# Editing a minibinder against a GbsR/MarR family regulator

The target is a GbsR/MarR family transcriptional regulator from Nocardioides.

Target sequence: MISEDRLHAAVERVGMTLESVGMSRMSARVFAYVLAEDSDRYTARELAEGLRASPAAISGAVRALVDARLLIRERAPGGGRGDIFRVVDDDVWATILSARIPLIEHLQKAVGEAVEMLDDGSPGRRRLEQTRDFFEFSQQDMAGMPARWAAYQRNRPR

Starting binder sequence: SPGSIDGDLYEQIKPLLNIFKDLVKKGKLPKSVVKKLLSNKKMKAFANLFPGISEDPFYKEVN

The predicted pose of the binder on its target:
Amino acid sequence: MISEDRLHAAVERVGMTLESVGMSRMSARVFAYVLAEDSDRYTARELAEGLRASPAAISGAVRALVDARLLIRERAPGGGRGDIFRVVDDDVWATILSARIPLIEHLQKAVGEAVEMLDDGSPGRRRLEQTRDFFEFSQQDMAGMPARWAAYQRNRPR
Amino acid sequence: SPGSIDGDLYEQIKPLLNIFKDLVKKGKLPKSVVKKLLSNKKMKAFANLFPGISEDPFYKEVN
């Protein structure tokens, strides 16, 4: 059993790391909480109580995490009010990696469409072509990362 | 590095926003086209998670 103080310390430490890569503070705290806490599902009330945060702050944070597919929202059993929030799967890092890849793919497509709207050889077109090429280069590393992570986990000593 | 996939997502997207901003300012690309290109469920979801994106003045102006 993790003490309340140890849980809060873990949540704050993980949350600060997520903030340092640009995630909003409350979304980072909620995600850190679900990583460190022993349950696999939560109500908004449980999250607010566990994080000592307002219901409004929790509502905004869980919405952002669900929209980014870092959490799953489900209806409460029995037709009750309030939704249940749970982790997507046991491997949270595979979830994080998988969530970012489609965004970069979308941006590459959007840049490609913009390229086609600009005159051949124009400076703006060249800059967008370079940006498209950069996203393509970056995607090659990202696309293989979930599989490399899964292989790494299978080969770990017990 | 600003181009690192491991780093702050906003730092990776900001150069693209700056290129679109310049093209709109110069009349080479309509603002409405940029809005359509950036309008996406994934982009909105990540803008909500990463305040650098949602608070970027050009992103706000377009959306």

All structures and outcomes here are computed rather than measured, so real binding may differ.

## Design 1

Problem: What does L49F, in the starting binder's third helix, do to binding?

Solution: It is predicted to weaken binding. L49 rests against target A64, L65 and A68, and its backbone hydrogen-bonds to that of target S24. The variant cannot be placed reliably on the target, so its contacts are unknown. The rigid ring may fit less well than branched leucine. The starting design is kept.

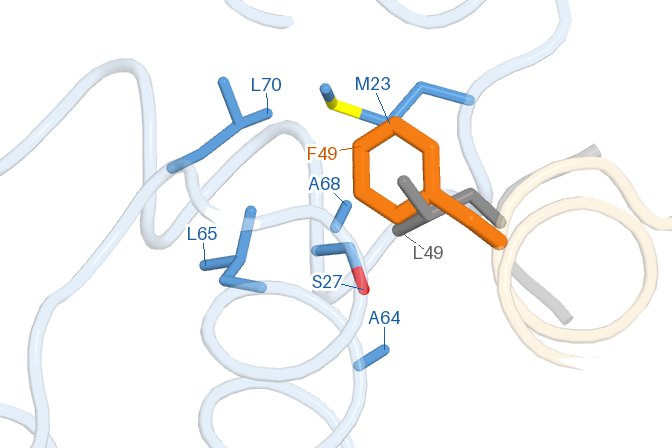
L49F near target A64, L65 and A68, with the old side chain gray, the new one orange and target residues blue. Throughout, dashed lines are the polar contacts of just the one model drawn; the text follows the consensus of the predictions, so the two can differ.

## Design 2

Problem: How does L49Y, at the same position, compare with the starting design?

Solution: Predicted binding is about the same, and leucine stays. Y49 keeps the backbone bond to target S24 and the contact with A68, trades A64 and L65 for M23 and L70, and hydrogen-bonds to target R100. That bond, which phenylalanine's side chain cannot make, may compensate for accommodating a ring.

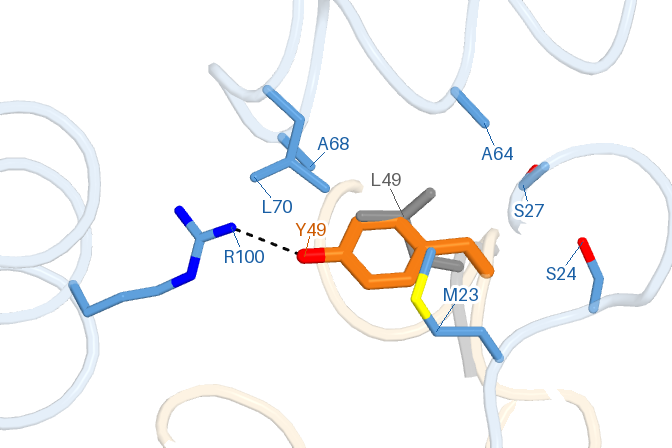
L49Y with target M23, S24, A68, L70 and R100.

## Design 3

Problem: What follows from F50I, in the loop after the binder's third helix?

Solution: The predicted stability of the complex is essentially unchanged. F50 lies against target G22 and M23, whereas isoleucine reaches only G22. Elsewhere, binder Q12 gains a hydrogen bond to target R100, which might offset the loss. The edit is not kept.

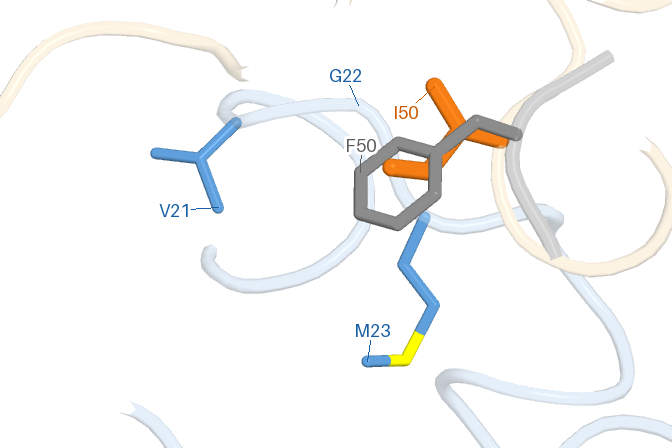
F50I beside target V21, G22 and M23.

## Design 4

Problem: How does the complex respond to L23F in the binder's first helix?

Solution: The edit is predicted to destabilize it. Binder L23 meets target L128, while the phenylalanine variant has no dependable modelled arrangement. One possibility is that this spot has room for leucine but not for a broad ring. L23 stays.

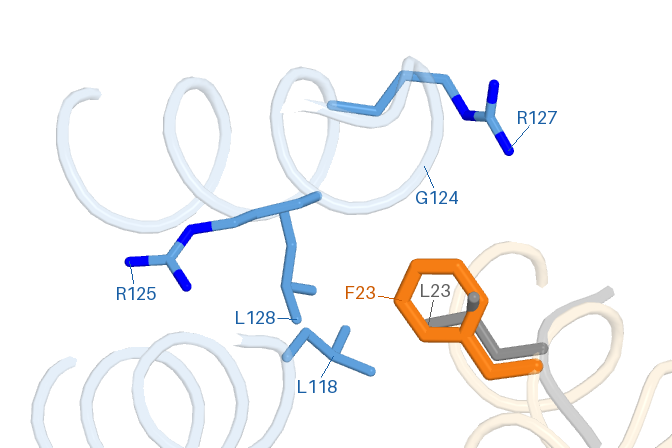
L23F near target L118, G124, R127 and L128.

## Design 5

Problem: Does I5V, near the start of the binder's first helix, change binding?

Solution: It is predicted to make little difference. V5 preserves the backbone hydrogen bond to target R100 and touches L97, while binder L9 loses contact with R100. Valine is a shorter branched hydrophobic residue, apparently similar enough to serve. The starting design remains the best design so far.

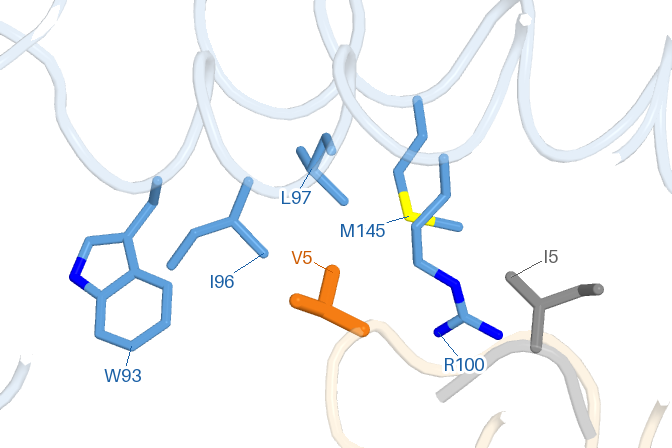
I5V near target I96, L97 and R100, with the old binder overlaid on the new pose.

## Design 6

Problem: What is the effect of D6E, one residue further along that helix?

Solution: This edit is predicted to strengthen binding. D6 only grazes target V21, but E6 lies against target R100 and forms a salt bridge with it. The extra methylene plausibly brings the negative charge within reach.

Binder P2 also gains target W93 and I96, and binder I5 gains I96, although binder L16 and F46 lose target F135 and A99, respectively. D6E is carried forward.

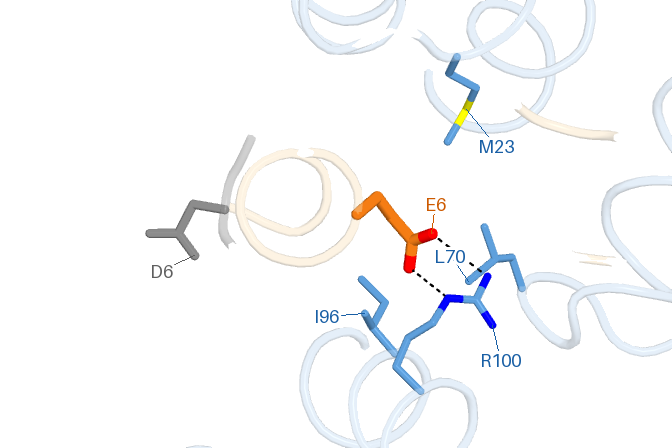
D6E near target M23, I96 and R100, with the old binder overlaid on the new pose.

## Design 7

Problem: With E6 in place, how does the binder fare with L49R?

Solution: The edit is predicted to destabilize the complex severely. R49 retains the backbone bond to target S24 and touches M23, but gives up A64, L65 and A68. It also brings a positive charge close to target R100, which binder F46 no longer touches. Lost hydrophobic packing and charge repulsion probably both contribute. L49 stays.

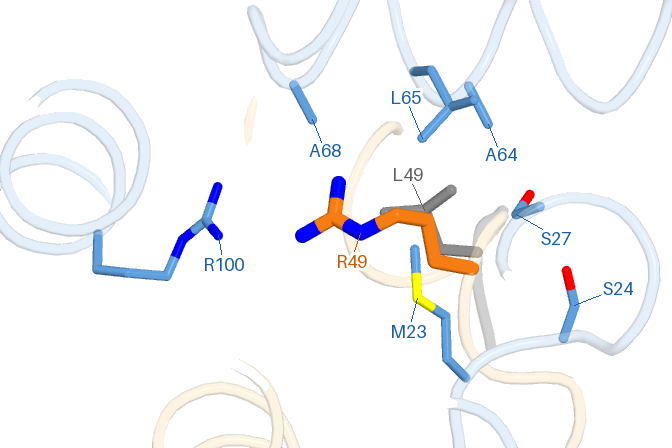
L49R with target M23, A64, L65, A68 and R100.

## Design 8

Problem: What happens when the best design so far takes the loop edit F50D?

Solution: It is predicted to impair binding. D50 keeps target G22 but loses M23, and binder E6 loses its salt bridge to target R100. Isoleucine gives up M23 without a net cost, so that loss alone is an insufficient explanation. A charge on this nonpolar patch and the broken bridge may matter more. F50 is retained.

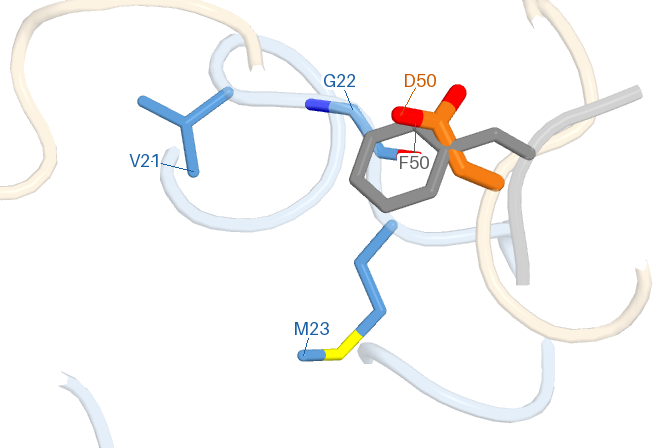
F50D beside target V21, G22 and M23.

## Design 9

Problem: How does L9V, in the binder's first helix, affect the complex?

Solution: It is predicted to destabilize the complex greatly. L9 nestles against target L103 and I104, whereas the variant's placement is too uncertain to assign contacts. Valine is shorter and less suited to helices, so it may leave a gap or unsettle the helix. The edit is dropped.

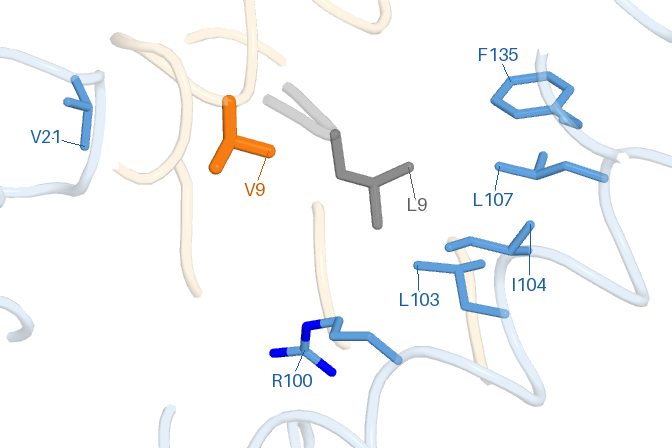
L9V near target L103, I104 and L107, with the variant overlaid on the earlier pose.

## Design 10

Problem: What does Q12R, a helical turn further on, do to binding?

Solution: Q12R is predicted to improve binding. Both side chains lie against target F134 and F135, and binder E6 and L49 now also touch target M23. Arginine's long chain and flat, charged tip can suit aromatic rings, but its unchanged partners leave the cause uncertain. R12 joins E6 in the best design so far.

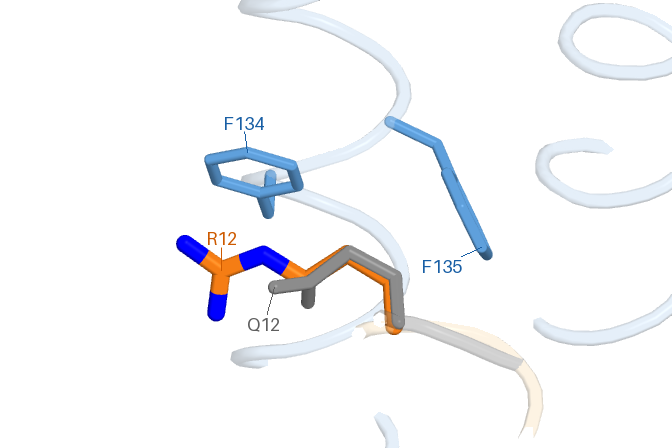
Q12R alongside target F134 and F135.

## Design 11

Problem: In the binder carrying E6 and R12, what comes of F50V?

Solution: The edit is predicted to weaken binding sharply. V50 touches target G22 but not M23, and binder P2 loses target I96. Valine may be too small here, yet isoleucine shows the same local contacts and is tolerated in the starting binder. The contacts therefore do not explain the size of the drop. F50 stays.

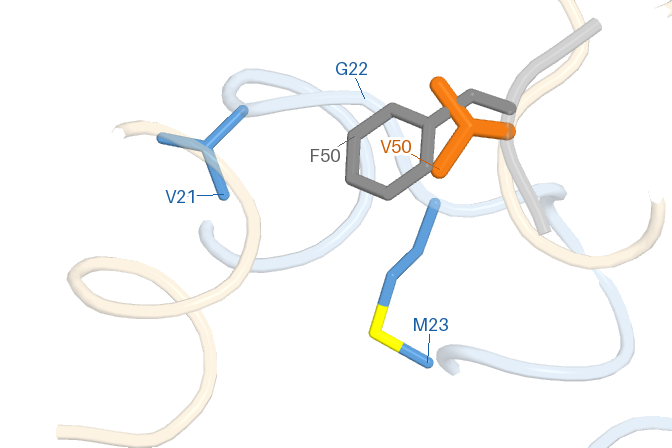
F50V beside target V21, G22 and M23.

## Design 12

Problem: How does I5P, in the binder's first helix, compare with the best design so far?

Solution: It is predicted to impair binding substantially. I5 now touches target I96 and L97, while proline reaches only L97. Binder P2 also loses I96, and binder E6 loses target M23. Since the smaller valine is tolerated earlier, proline's constrained backbone and missing amide hydrogen are likelier causes than size. I5 is kept.

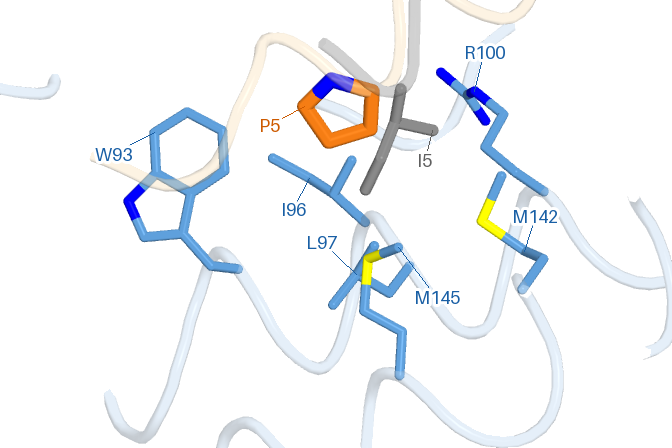
I5P near target W93, I96, L97 and R100.

## Design 13

Problem: What is the effect of F20Y, later in the binder's first helix?

Solution: It is predicted to stabilize the complex. Both rings rest on target L128, and the added hydroxyl shows no hydrogen bond to the target. The gains appear elsewhere: binder L29 reaches target L118, binder V33 reaches target A114, and binder K36 forms a salt bridge with target E113. Tyrosine may help by subtly repositioning the adjacent loop and second helix. F20Y is carried forward.

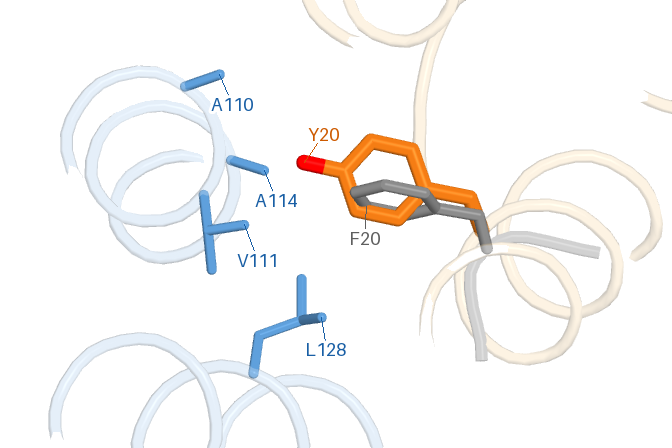
F20Y near target A110, V111, A114 and L128.

## Design 14

Problem: With Y20 present, what happens when R12Q restores the binder's original glutamine?

Solution: Predicted binding hardly changes. Q12 still meets target F134 and F135, though binder P2 loses target I96 and binder L49 loses target M23. Arginine's earlier advantage thus seems modest or dependent on the rest of the sequence. The best design so far keeps R12.

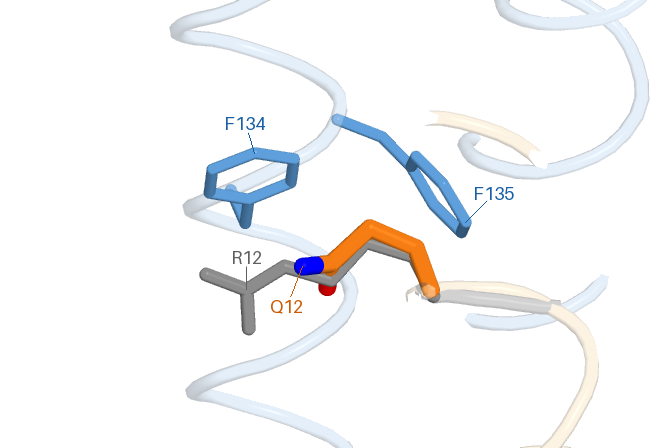
R12Q alongside target F134 and F135.

## Design 15

Problem: How does binding respond to L37F in the binder's second helix?

Solution: The edit is predicted to weaken it. F37 keeps leucine's backbone hydrogen bond to target H106 and its contact with A110, and adds E113. However, binder V33 loses target A114 and binder E6 loses target M23. The larger ring may nudge the helix away from a close fit against the target's alanines. L37 stays.

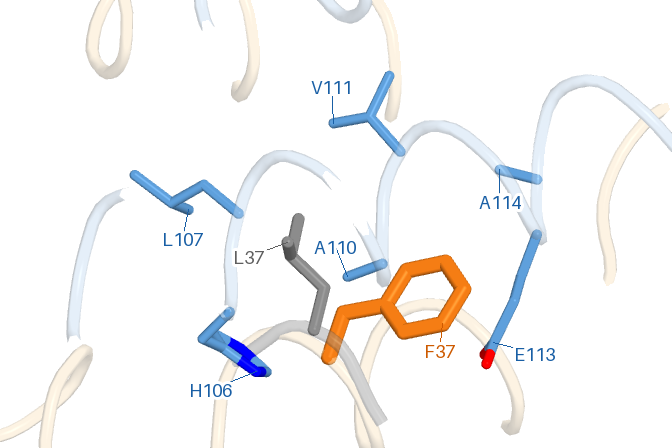
L37F with target H106, A110, E113 and A114.

## Design 16

Problem: What does P2I, near the binder's N-terminus, do to the complex?

Solution: Its predicted stability stays about level. P2 touches target W93 and I96, while isoleucine keeps I96 and exchanges W93 for L18 and V92. Binder E6 loses target M23. This hydrophobic patch seems to accept either side chain, and the edit is not adopted.

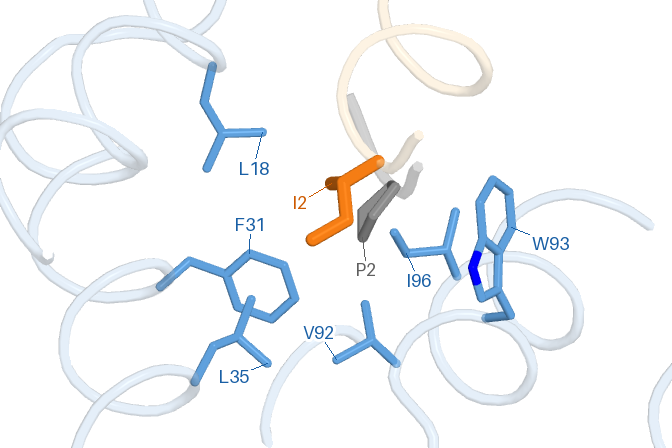
P2I near target L18, V92, W93 and I96.

## Design 17

Problem: Does K42Y, in the binder's third helix, alter binding?

Solution: It is predicted to leave binding much as it is. Both residues lie against target P102 and L103. Tyrosine adds R69, while binder E6 loses target M23. The ring probably substitutes for the nonpolar stem of lysine without a net gain, so K42 stays.

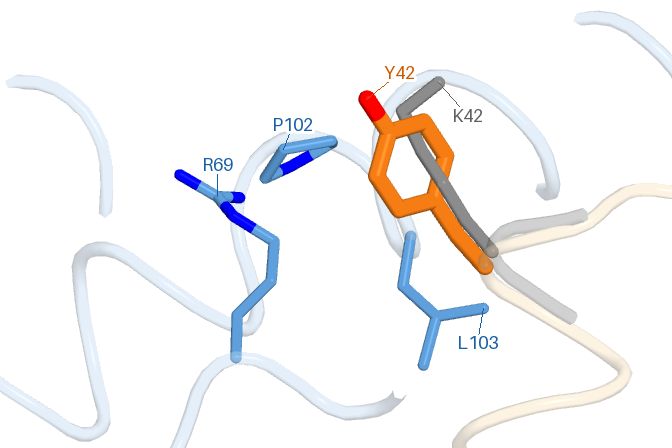
K42Y with target R69, P102 and L103.

## The resulting binder

The best design overall carries D6E, Q12R and F20Y. It is predicted to bind far better than the starting design, and its interface is modelled with confidence.

Final binder sequence: SPGSIEGDLYERIKPLLNIYKDLVKKGKLPKSVVKKLLSNKKMKAFANLFPGISEDPFYKEVN

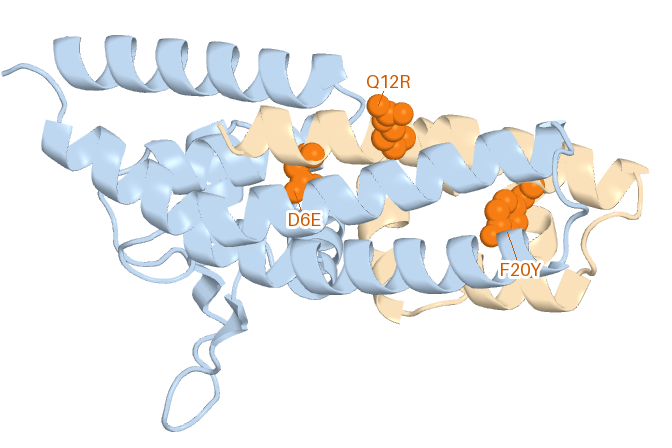
The whole final complex, with the target pale blue, the binder pale orange and the side chains at D6E, Q12R and F20Y as orange spheres.

## What this target wants from a binder

The predictions favor a largely hydrophobic first helix. Binder P2 and I5 cover target W93 and I96, L9 meets L103 and I104, and Y20 and L23 meet L128. Binder I13, L16 and I19 continue this surface but are untested. Leucine is preferred at positions 9 and 23, and tyrosine over phenylalanine at 20. Positions 2 and 5 tolerate isoleucine and valine, respectively.

Among polar residues, the predictions favor glutamate at binder position 6, long enough to pair with target R100. Position 12 takes arginine or glutamine against target F134 and F135, with arginine's advantage uncertain.

Further along, binder L37 suits target A110, K36 pairs with target E113, and position 42 accepts lysine or tyrosine. Binder L49 fits target A64, L65 and A68, with tyrosine a workable alternative. Position 50 favors a sizeable hydrophobic residue, phenylalanine or isoleucine, beside target G22.

The predictions disfavor proline at binder position 5, valine at 9 or 50, aspartate at 50, phenylalanine at 23, 37 or 49, and arginine at 49, where its positive charge approaches target R100.